# A nanobody for an RRM domain-containing protein from Naegleria

The target is an RRM domain-containing protein from Naegleria, possibly shown here as one domain of the full protein.

Target sequence: MQNNTSMMKQRLNEEKDKDPEFLKRTICVLELPFVVDEQQVGNFFKKCDGGVKRLEIIRSGALVFSAAFVEFNKQKGKKKAIELSEKVGQEYDVIILSSEDFLEDKIPTRKEASKSAGSKNTTGGPCKNQ

Starting nanobody, numbered sequentially from its first residue: QVQLVESGGGLVQPGGRLRLSCAASGFTRPVRDTQWYRQSPGTERELVAAILSGWGVIDYGDSVKGRFTISRDNAKTTVYLEMNSLKPEDTATYYCSAIQGGRQYWGRGTQVTVSS

In silico complex, binder last:
């Protein structure tokens, strides 16, 4: 995670320099299991409003976890993902935050969810059919 | 107490097969994300197989692809590693690992030895 932070900030700033609206459509996902790939992350968010435009997974060294940024086609998709972030993070063991908050080092602390054990479908994602 | 217990290791001839089991207990939520690792003396621990049910992922290390199968018995909360066509290079201590709440948990390991 620590080495991933520096690499992710560099990548986010590079994309921001190409498109000033990039951050407005983009979230960061932290503490991803290392073996999760772009296809799985894309599927995880595919039902957010307008869908995923693209994403990038940041892997650094021998870290057990990776990180990713996810750019949605619409700001509404990002806003929906952020609105659900506390619930999703508790249910799927990831940290989701805005790219702006990530760049400002405003990373939320993980809070252990009250027990909702085993009630969630394994292939669900943060954005349902809404 | 959170616990992962591996079983099923042993001595087997080349070309043989074994089935490893990983039983989880004491977790506050059902374990959905389980991995198998292995390590030989003097080497780094390497990923063998992963079943990440929350993410819909099943994956294998390149050296075991096509020979090993990871699976899960939801009724018993047990994860299995079916190992076929075993080679001397597969000799290692095999560890079960689970990921929950941003933490990685480990079992104590079970020895697999492939030798004539």
């Amino acid at each position: 995670m620590q080495n991933n932070t520096s690499m992710m900030k560099q990548r986010l700033n590079e994309e921001k320099d190409k498109d000033p609206e990039f951050l407005k459509r983009t979230i960061c996902v932290l503490e991803l299991p290392f073996v999760v790939d772009e296809q799985q992350v894309g599927n995880f968010f595919k039902k957010c409003d307008g869908g995923v435009k693209r994403l990038e997974i940041i892997r650094s060294g021998a870290l057990v976890f990776s990180a990713a940024f996810v750019e949605f086609n619409k700001q509404k998709g990002k806003k929906k993902a952020i609105e659900l972030s506390e619930k999703v993070g508790q249910e799927y063991d990831v940290i989701i935050l805005s790219s702006e908050d990530f760049l400002e080092d405003k990373i939320p602390t993980r809070k252990e969810a009250s027990k909702s054990a085993g009630s969630k479908n394994t292939t669900g994602g943060p954005c349902k059919n809404q | 107490q959170v616990q992962l217990v591996e079983s099923g290791g042993g001595l087997v001839q080349p070309g043989g097969r074994l089935r490893l089991s990983c039983a989880a207990s004491g977790f506050t939520r059902p374990v959905r994300d389980t991995q198998w690792y292995r390590q030989s003396p003097g080497t780094e621990r390497e990923l063998v197989a992963a079943i990440l049910s929350g993410w819909g992922v099943i994956d294998y290390g390149d050296s075991v692809k096509g020979r090993f199968t990871i699976s899960r018995d939801n009724a018993k909360t047990t994860v299995y590693l079916e190992m076929n066509s075993l080679k001397p290079e597969d000799t290692a201590t095999y560890y079960c690992s689970a990921i929950q709440g941003g933490r990685q948990y480990w079992g104590r390991g079970t020895q697999v030895t492939v030798s004539s």

Every structure and every ranking below is a computed estimate of interface quality, and none has been tested by experiment.

## Glycine 101 to arginine

The first edit fell in CDR3 of the binder. Gly101 had no side chain to offer, but its backbone hydrogen-bonded to Asp93 in a target loop. With arginine there, the design ranked level with the current lead, which stayed as it was. In the model, Arg101 lay against the target's Arg110 and its side chain hydrogen-bonded to the backbone of Lys111, while the binder's Arg29 gained a hydrogen bond to the backbone of Gln90. The new contacts were probably offset by two positive charges, Arg101 and Arg110, sitting close together.

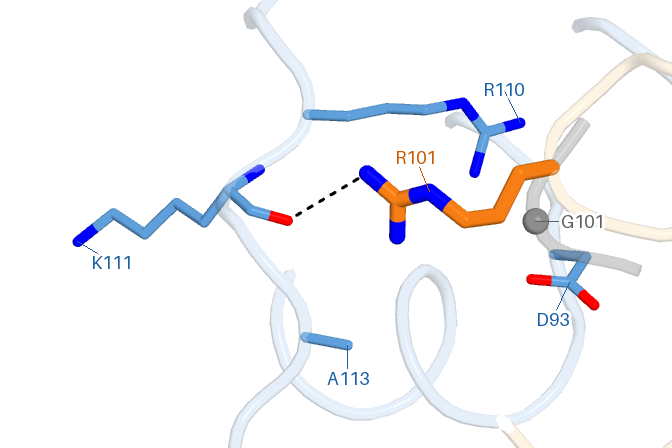
Glycine 101 to arginine, with the old side chain in gray, the new one in orange and target residues Asp93, Arg110, Lys111 and Ala113 in blue. The close-ups each come from a single predicted structure, whose polar contacts are dashed; some don't hold up in repeat predictions, and the text doesn't count them.

## Glycine 54 to asparagine, tryptophan 55 to tyrosine

This round changed neighbors in CDR2. Gly54 only grazed the target's Tyr92. Trp55 was buried among Leu32, Pro33, Val36, Val41, Phe44 and Val94, a largely greasy patch. The pair brought a predicted loss, and the current lead was kept. The model gave no dependable placement for either new side chain, so the contacts do not explain the drop, nor can it be assigned to one edit.

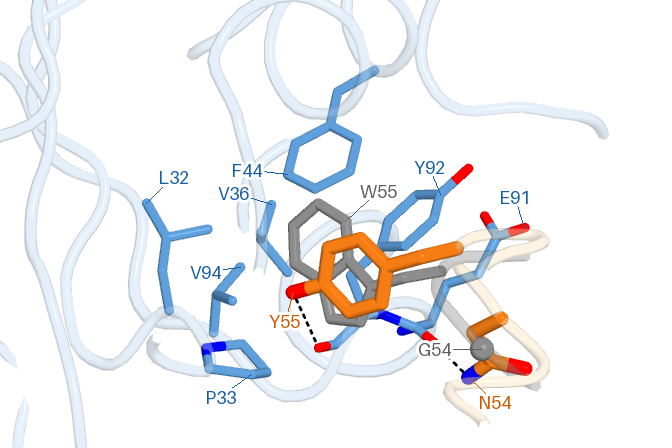
Glycine 54 to asparagine and tryptophan 55 to tyrosine, beside target residues Leu32, Pro33, Val36, Phe44, Glu91, Tyr92 and Val94.

## Valine 57 to asparagine

Val57, at the far end of CDR2, rested against Gln40 on a target helix. Asparagine is similar in size but polar. The edit was predicted to weaken binding, so valine stayed. No reliable contacts could be read for Asn57. A likely reason is that a polar amide pays a price for being buried where valine's greasy side chain did not.

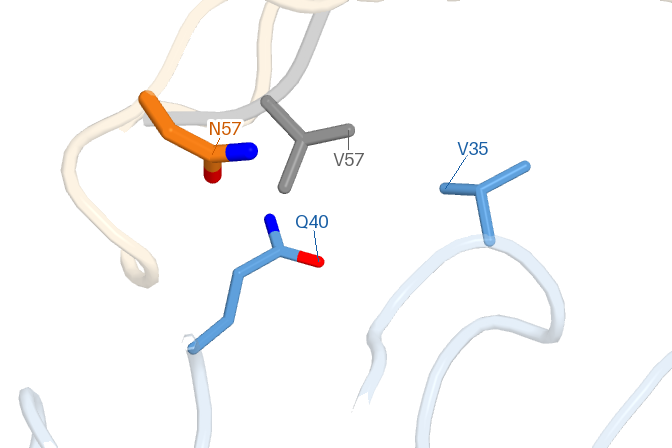
Valine 57 to asparagine, near target residues Val35 and Gln40.

## Tryptophan 55 to glycine

Here Trp55 was edited alone, and to glycine, which removed the side chain that had filled the patch around Leu32, Pro33, Val36, Val41, Phe44 and Val94. The variant ranked lower than the current lead and was dropped. Its binding arrangement could not be modelled with confidence. The simplest inference is that the patch needs a large side chain to cover it, and glycine leaves it empty.

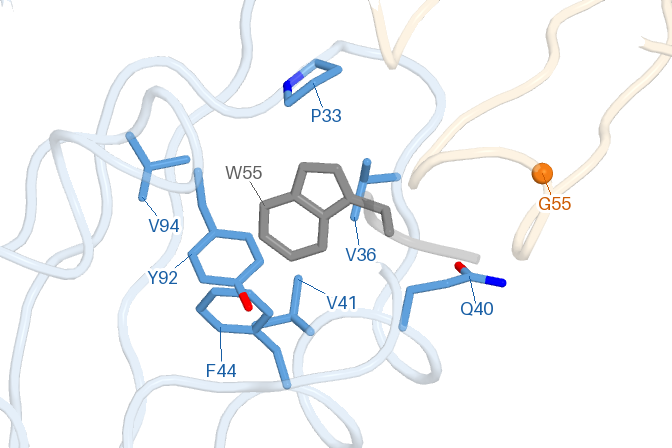
Tryptophan 55 to glycine, laid onto the earlier design's pose, with target residues Pro33, Val36, Gln40, Val41, Phe44, Tyr92 and Val94.

## Arginine 29 to tyrosine, proline 30 to lysine, glycine 102 to leucine

These edits spanned two loops. In CDR1, Arg29 formed a salt bridge with Asp93, while Pro30 had no lasting contact with the target. In CDR3, Gly102 sat near Glu31, Phe65, Asp93 and Arg110, touching them lightly. Together the edits produced a predicted loss, and none was carried forward. The new side chains had no trustworthy placement. Leucine's added bulk in the tight space at 102 may have contributed, but this round cannot separate it from the CDR1 edits.

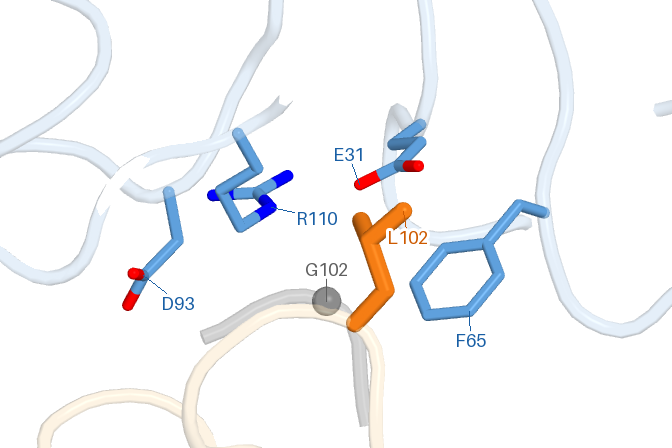
Glycine 102 to leucine, laid onto the earlier design's pose, with target residues Glu31, Phe65, Asp93 and Arg110.

## Glycine 102 to glutamate

Gly102 was then edited by itself, from the same light contact with Glu31, Phe65, Asp93 and Arg110. Glutamate is both larger and negatively charged. It was predicted to weaken binding, and glycine remained in the current lead. Again the model settled on no firm pose. Since this edit stood alone, the loss belongs to position 102, where there is probably little room for a side chain.

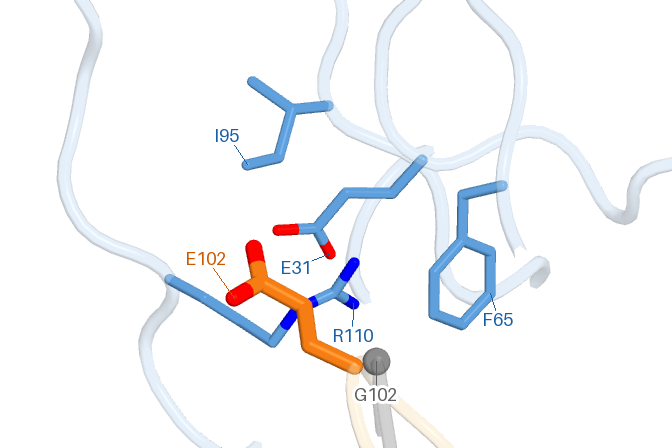
Glycine 102 to glutamate, laid onto the earlier design's pose, with target residues Glu31, Phe65, Ile95 and Arg110.

## Glycine 54 to arginine, glycine 101 to serine

Gly54 in CDR2 still made only slight contact with Tyr92, and Gly101 in CDR3 held Asp93 through its backbone. Changing both left the predicted ranking essentially unmoved, so the current lead stood. Arg54 was far from idle: its side chain hydrogen-bonded to the backbone of Glu91, lay against Tyr92 and formed a salt bridge with Asp93. Ser101 kept the backbone bond to Asp93. However, the binder's Arg32 lost its own hydrogen bond to the Glu91 backbone, which may be why the additions brought no net benefit.

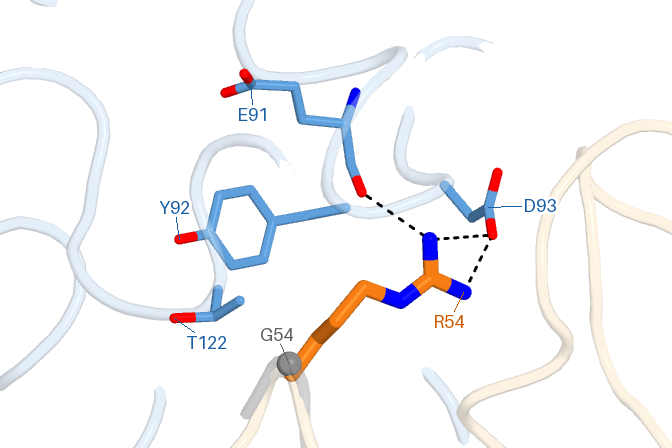
Glycine 54 to arginine, near target residues Glu91, Tyr92, Asp93 and Thr122.

## Serine 53 to glycine, glycine 54 to arginine, isoleucine 99 to arginine

Ser53 had no steady partner on the target, and Gly54 had its faint touch on Tyr92. Ile99, in CDR3, packed against Phe65 on a target strand. The combination ranked lower, and the current lead was unchanged. None of the new side chains could be placed reliably. Putting a charged arginine where isoleucine had met an aromatic ring is a plausible cause, though the three edits were never separated.

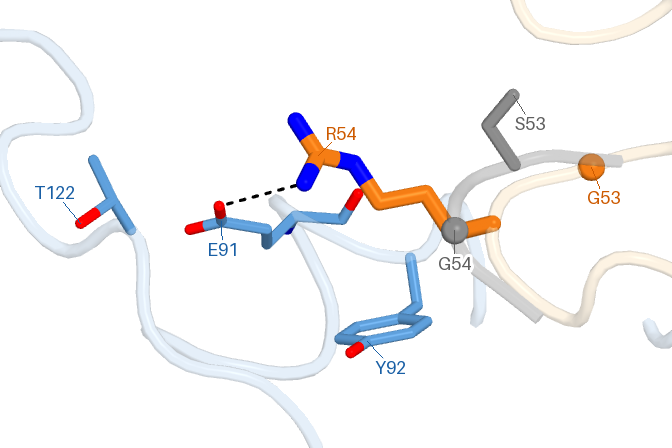
Serine 53 to glycine and glycine 54 to arginine, near target residues Glu91, Tyr92 and Thr122.

## Arginine 29 to lysine, proline 30 to glutamine

Both edits were in CDR1, where Arg29 paired with Asp93 and Pro30 made no lasting contact. The result was a predicted tie, and the current lead was retained. Lys29 kept the positive charge but not the salt bridge, and came only loosely near Gln90; Gln30 found no partner. The tie suggests that the Asp93 salt bridge was not decisive in this prediction.

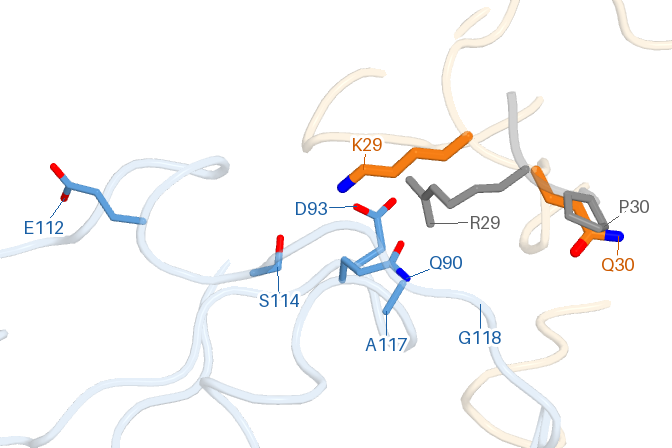
Arginine 29 to lysine and proline 30 to glutamine, near target residues Gln90, Asp93, Glu112, Ser114, Ala117 and Gly118.

## Proline 30 to asparagine

Pro30 was next edited alone, still without a steady target contact. Asparagine made no appreciable difference to the predicted ranking, and proline stayed. Asn30 had no lasting contact either, although neighboring Arg29 gained a hydrogen bond to the backbone of Gln90. A side chain that does not meet the target probably has little direct influence here.

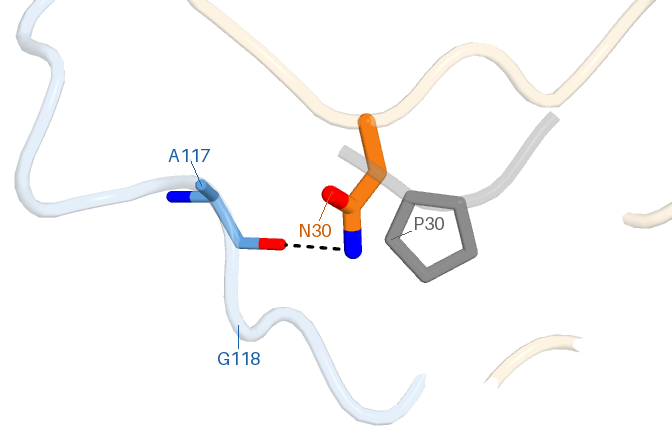
Proline 30 to asparagine, near target residues Ala117 and Gly118.

## Tryptophan 55 to tyrosine, isoleucine 99 to leucine, glycine 101 to arginine

This round joined CDR2 and CDR3. Trp55 filled the greasy patch, Ile99 packed on Phe65, and Gly101 held Asp93 through its backbone. The trio gave a predicted gain and became the current lead, carrying all three edits forward. Tyr55 packed on Pro33, Val36, Phe44 and Tyr92, and its side chain hydrogen-bonded to the backbone of Tyr92. Leu99 reached Pro33 as well as Phe65. Arg101 kept the backbone bond to Asp93, lay against Arg110 despite the like charge, and hydrogen-bonded to the Lys111 backbone. Tyrosine may suit the site by keeping an aromatic ring while adding a polar group, but the gain belongs to the trio.

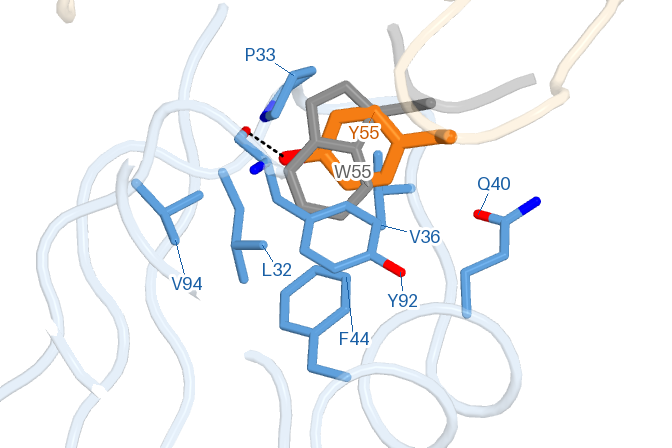
Tryptophan 55 to tyrosine, near target residues Leu32, Pro33, Val36, Gln40, Phe44, Tyr92 and Val94.

## Serine 53 to isoleucine, glycine 54 to asparagine

In the current lead, Ser53 still lacked a steady contact and Gly54 barely met Tyr92. The two edits were predicted to strengthen binding and were both carried forward. The modelled pose shifted. Asn54 packed on Tyr92 and its side chain hydrogen-bonded to the backbone of Glu91, a likely source of benefit where glycine had nothing to offer. Ile53 made no steady contact, so its share is unexplained. Asn54 and Tyr55 now stood side by side, a pairing that had ranked lower on the starting design; its surroundings evidently matter.

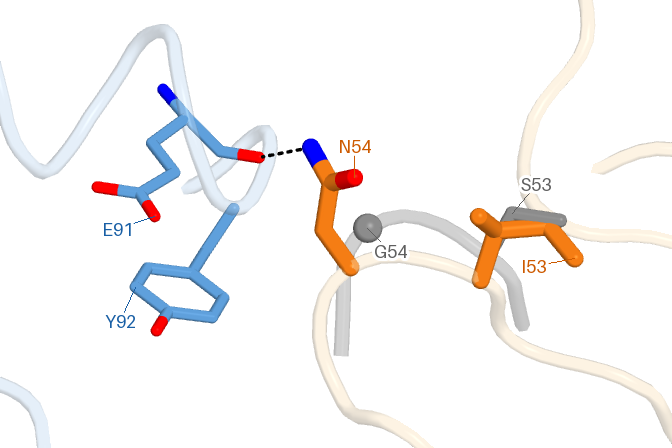
Serine 53 to isoleucine and glycine 54 to asparagine, near target residues Glu91 and Tyr92.

## Valine 57 to asparagine, on the current lead

The same valine edit was tried in the new background, where Val57 again packed on Gln40. It caused a large predicted loss, and valine was kept. Asn57 had no dependable pose. Polarity at a buried position remains the likeliest explanation, and the edit failed to help in either background.

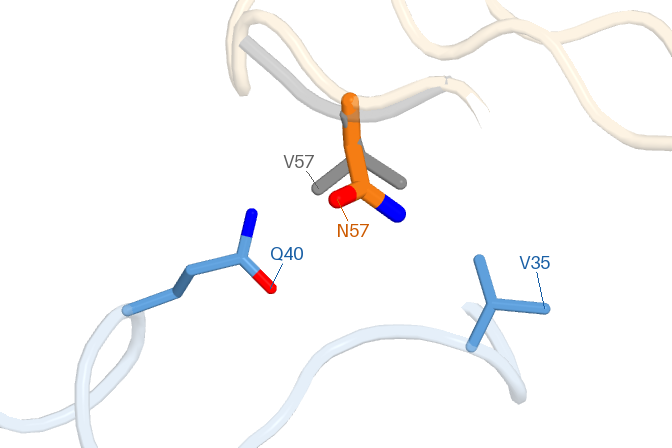
Valine 57 to asparagine on the later design, near target residues Val35 and Gln40.

## Asparagine 54 to histidine, arginine 101 to tyrosine, glycine 102 to glutamine

Asn54 held the Glu91 backbone and packed on Tyr92. Arg101 held Asp93 through its backbone, lay near Arg110 and bonded to the Lys111 backbone. Gly102 now formed a backbone hydrogen bond to Glu31. With all three replaced, the design ranked far lower, and the current lead was untouched. No new contact could be trusted. Glutamine's size at 102 is a reasonable suspect, given the earlier leucine and glutamate results, but the blame cannot be divided.

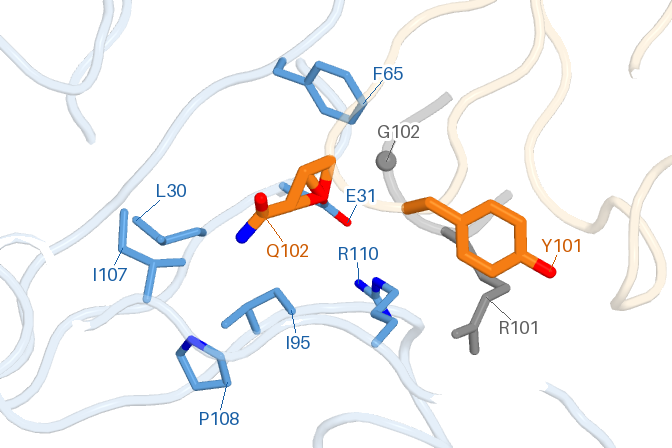
Arginine 101 to tyrosine and glycine 102 to glutamine, near target residues Leu30, Glu31, Phe65, Ile95, Ile107, Pro108 and Arg110.

## Arginine 101 to asparagine

Arg101 was edited alone, from its mixed position: bonded to Asp93 and the Lys111 backbone, yet crowding the like-charged Arg110. Asparagine ranked higher in the prediction and replaced arginine in the current lead. Asn101 kept the backbone bond to Asp93, packed on Arg110 and hydrogen-bonded to it. The pose shifted too, with Arg29 forming a salt bridge to Asp93 and Leu47, a framework residue, packing on Phe34. The likely reason is that a neutral, polar side chain can partner Arg110 without repelling it.

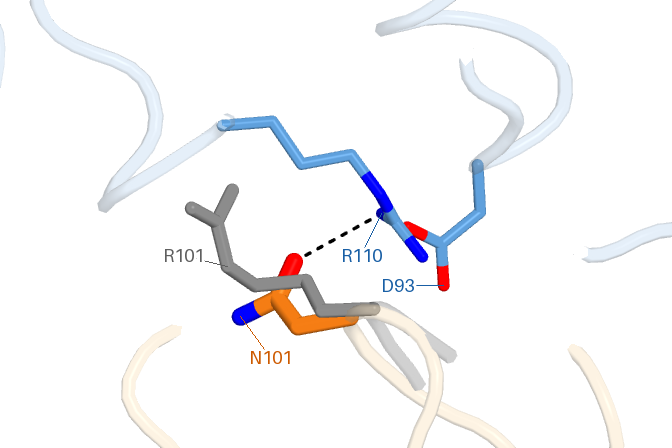
Arginine 101 to asparagine, with the old binder laid onto the new pose, near target residues Asp93 and Arg110.

## The final design

The last lead was the best overall, with a large predicted gain over the start. It carries isoleucine 53, asparagine 54, tyrosine 55, leucine 99 and asparagine 101.

Final sequence: QVQLVESGGGLVQPGGRLRLSCAASGFTRPVRDTQWYRQSPGTERELVAAILINYGVIDYGDSVKGRFTISRDNAKTTVYLEMNSLKPEDTATYYCSALQNGRQYWGRGTQVTVSS

Its interface is modelled with confidence, though some like charges remain close: Arg29 to Arg110, and the binder's Asp33 to Asp93.

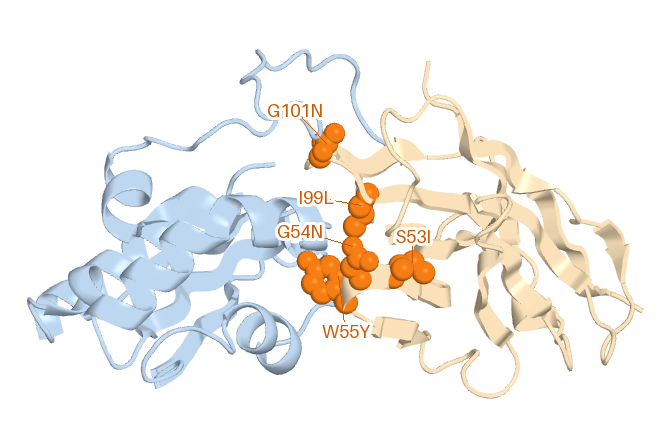
The whole final complex, with the target in pale blue, the binder in pale orange and the side chains that differ from the start as orange spheres.

## What this target wants from a binder

The predictions favor a greasy, aromatic center bordered by polar contacts. Position 55 should fill the patch around Pro33, Val36 and Phe44 with a large aromatic side chain. Glycine failed there, while tyrosine's value depended on its companions. Position 57 favors valine over asparagine against Gln40. Position 99 appears to want a greasy side chain facing Phe65; leucine was part of a gain and arginine part of a loss, though neither was isolated.

At the polar edge, asparagine 54 can hold the Glu91 backbone and meet Tyr92, but its benefit came alongside isoleucine 53. Position 101 favors asparagine over arginine beside Arg110, with the backbone bond to Asp93 preserved. Position 102 is best left as glycine: every larger residue tried there accompanied a predicted loss, and glutamate did so alone. Position 30 tolerated asparagine and offers little obvious leverage. Leu52 and Gln104, which pack on Val35 and Val64 respectively, were never edited, so their importance remains open.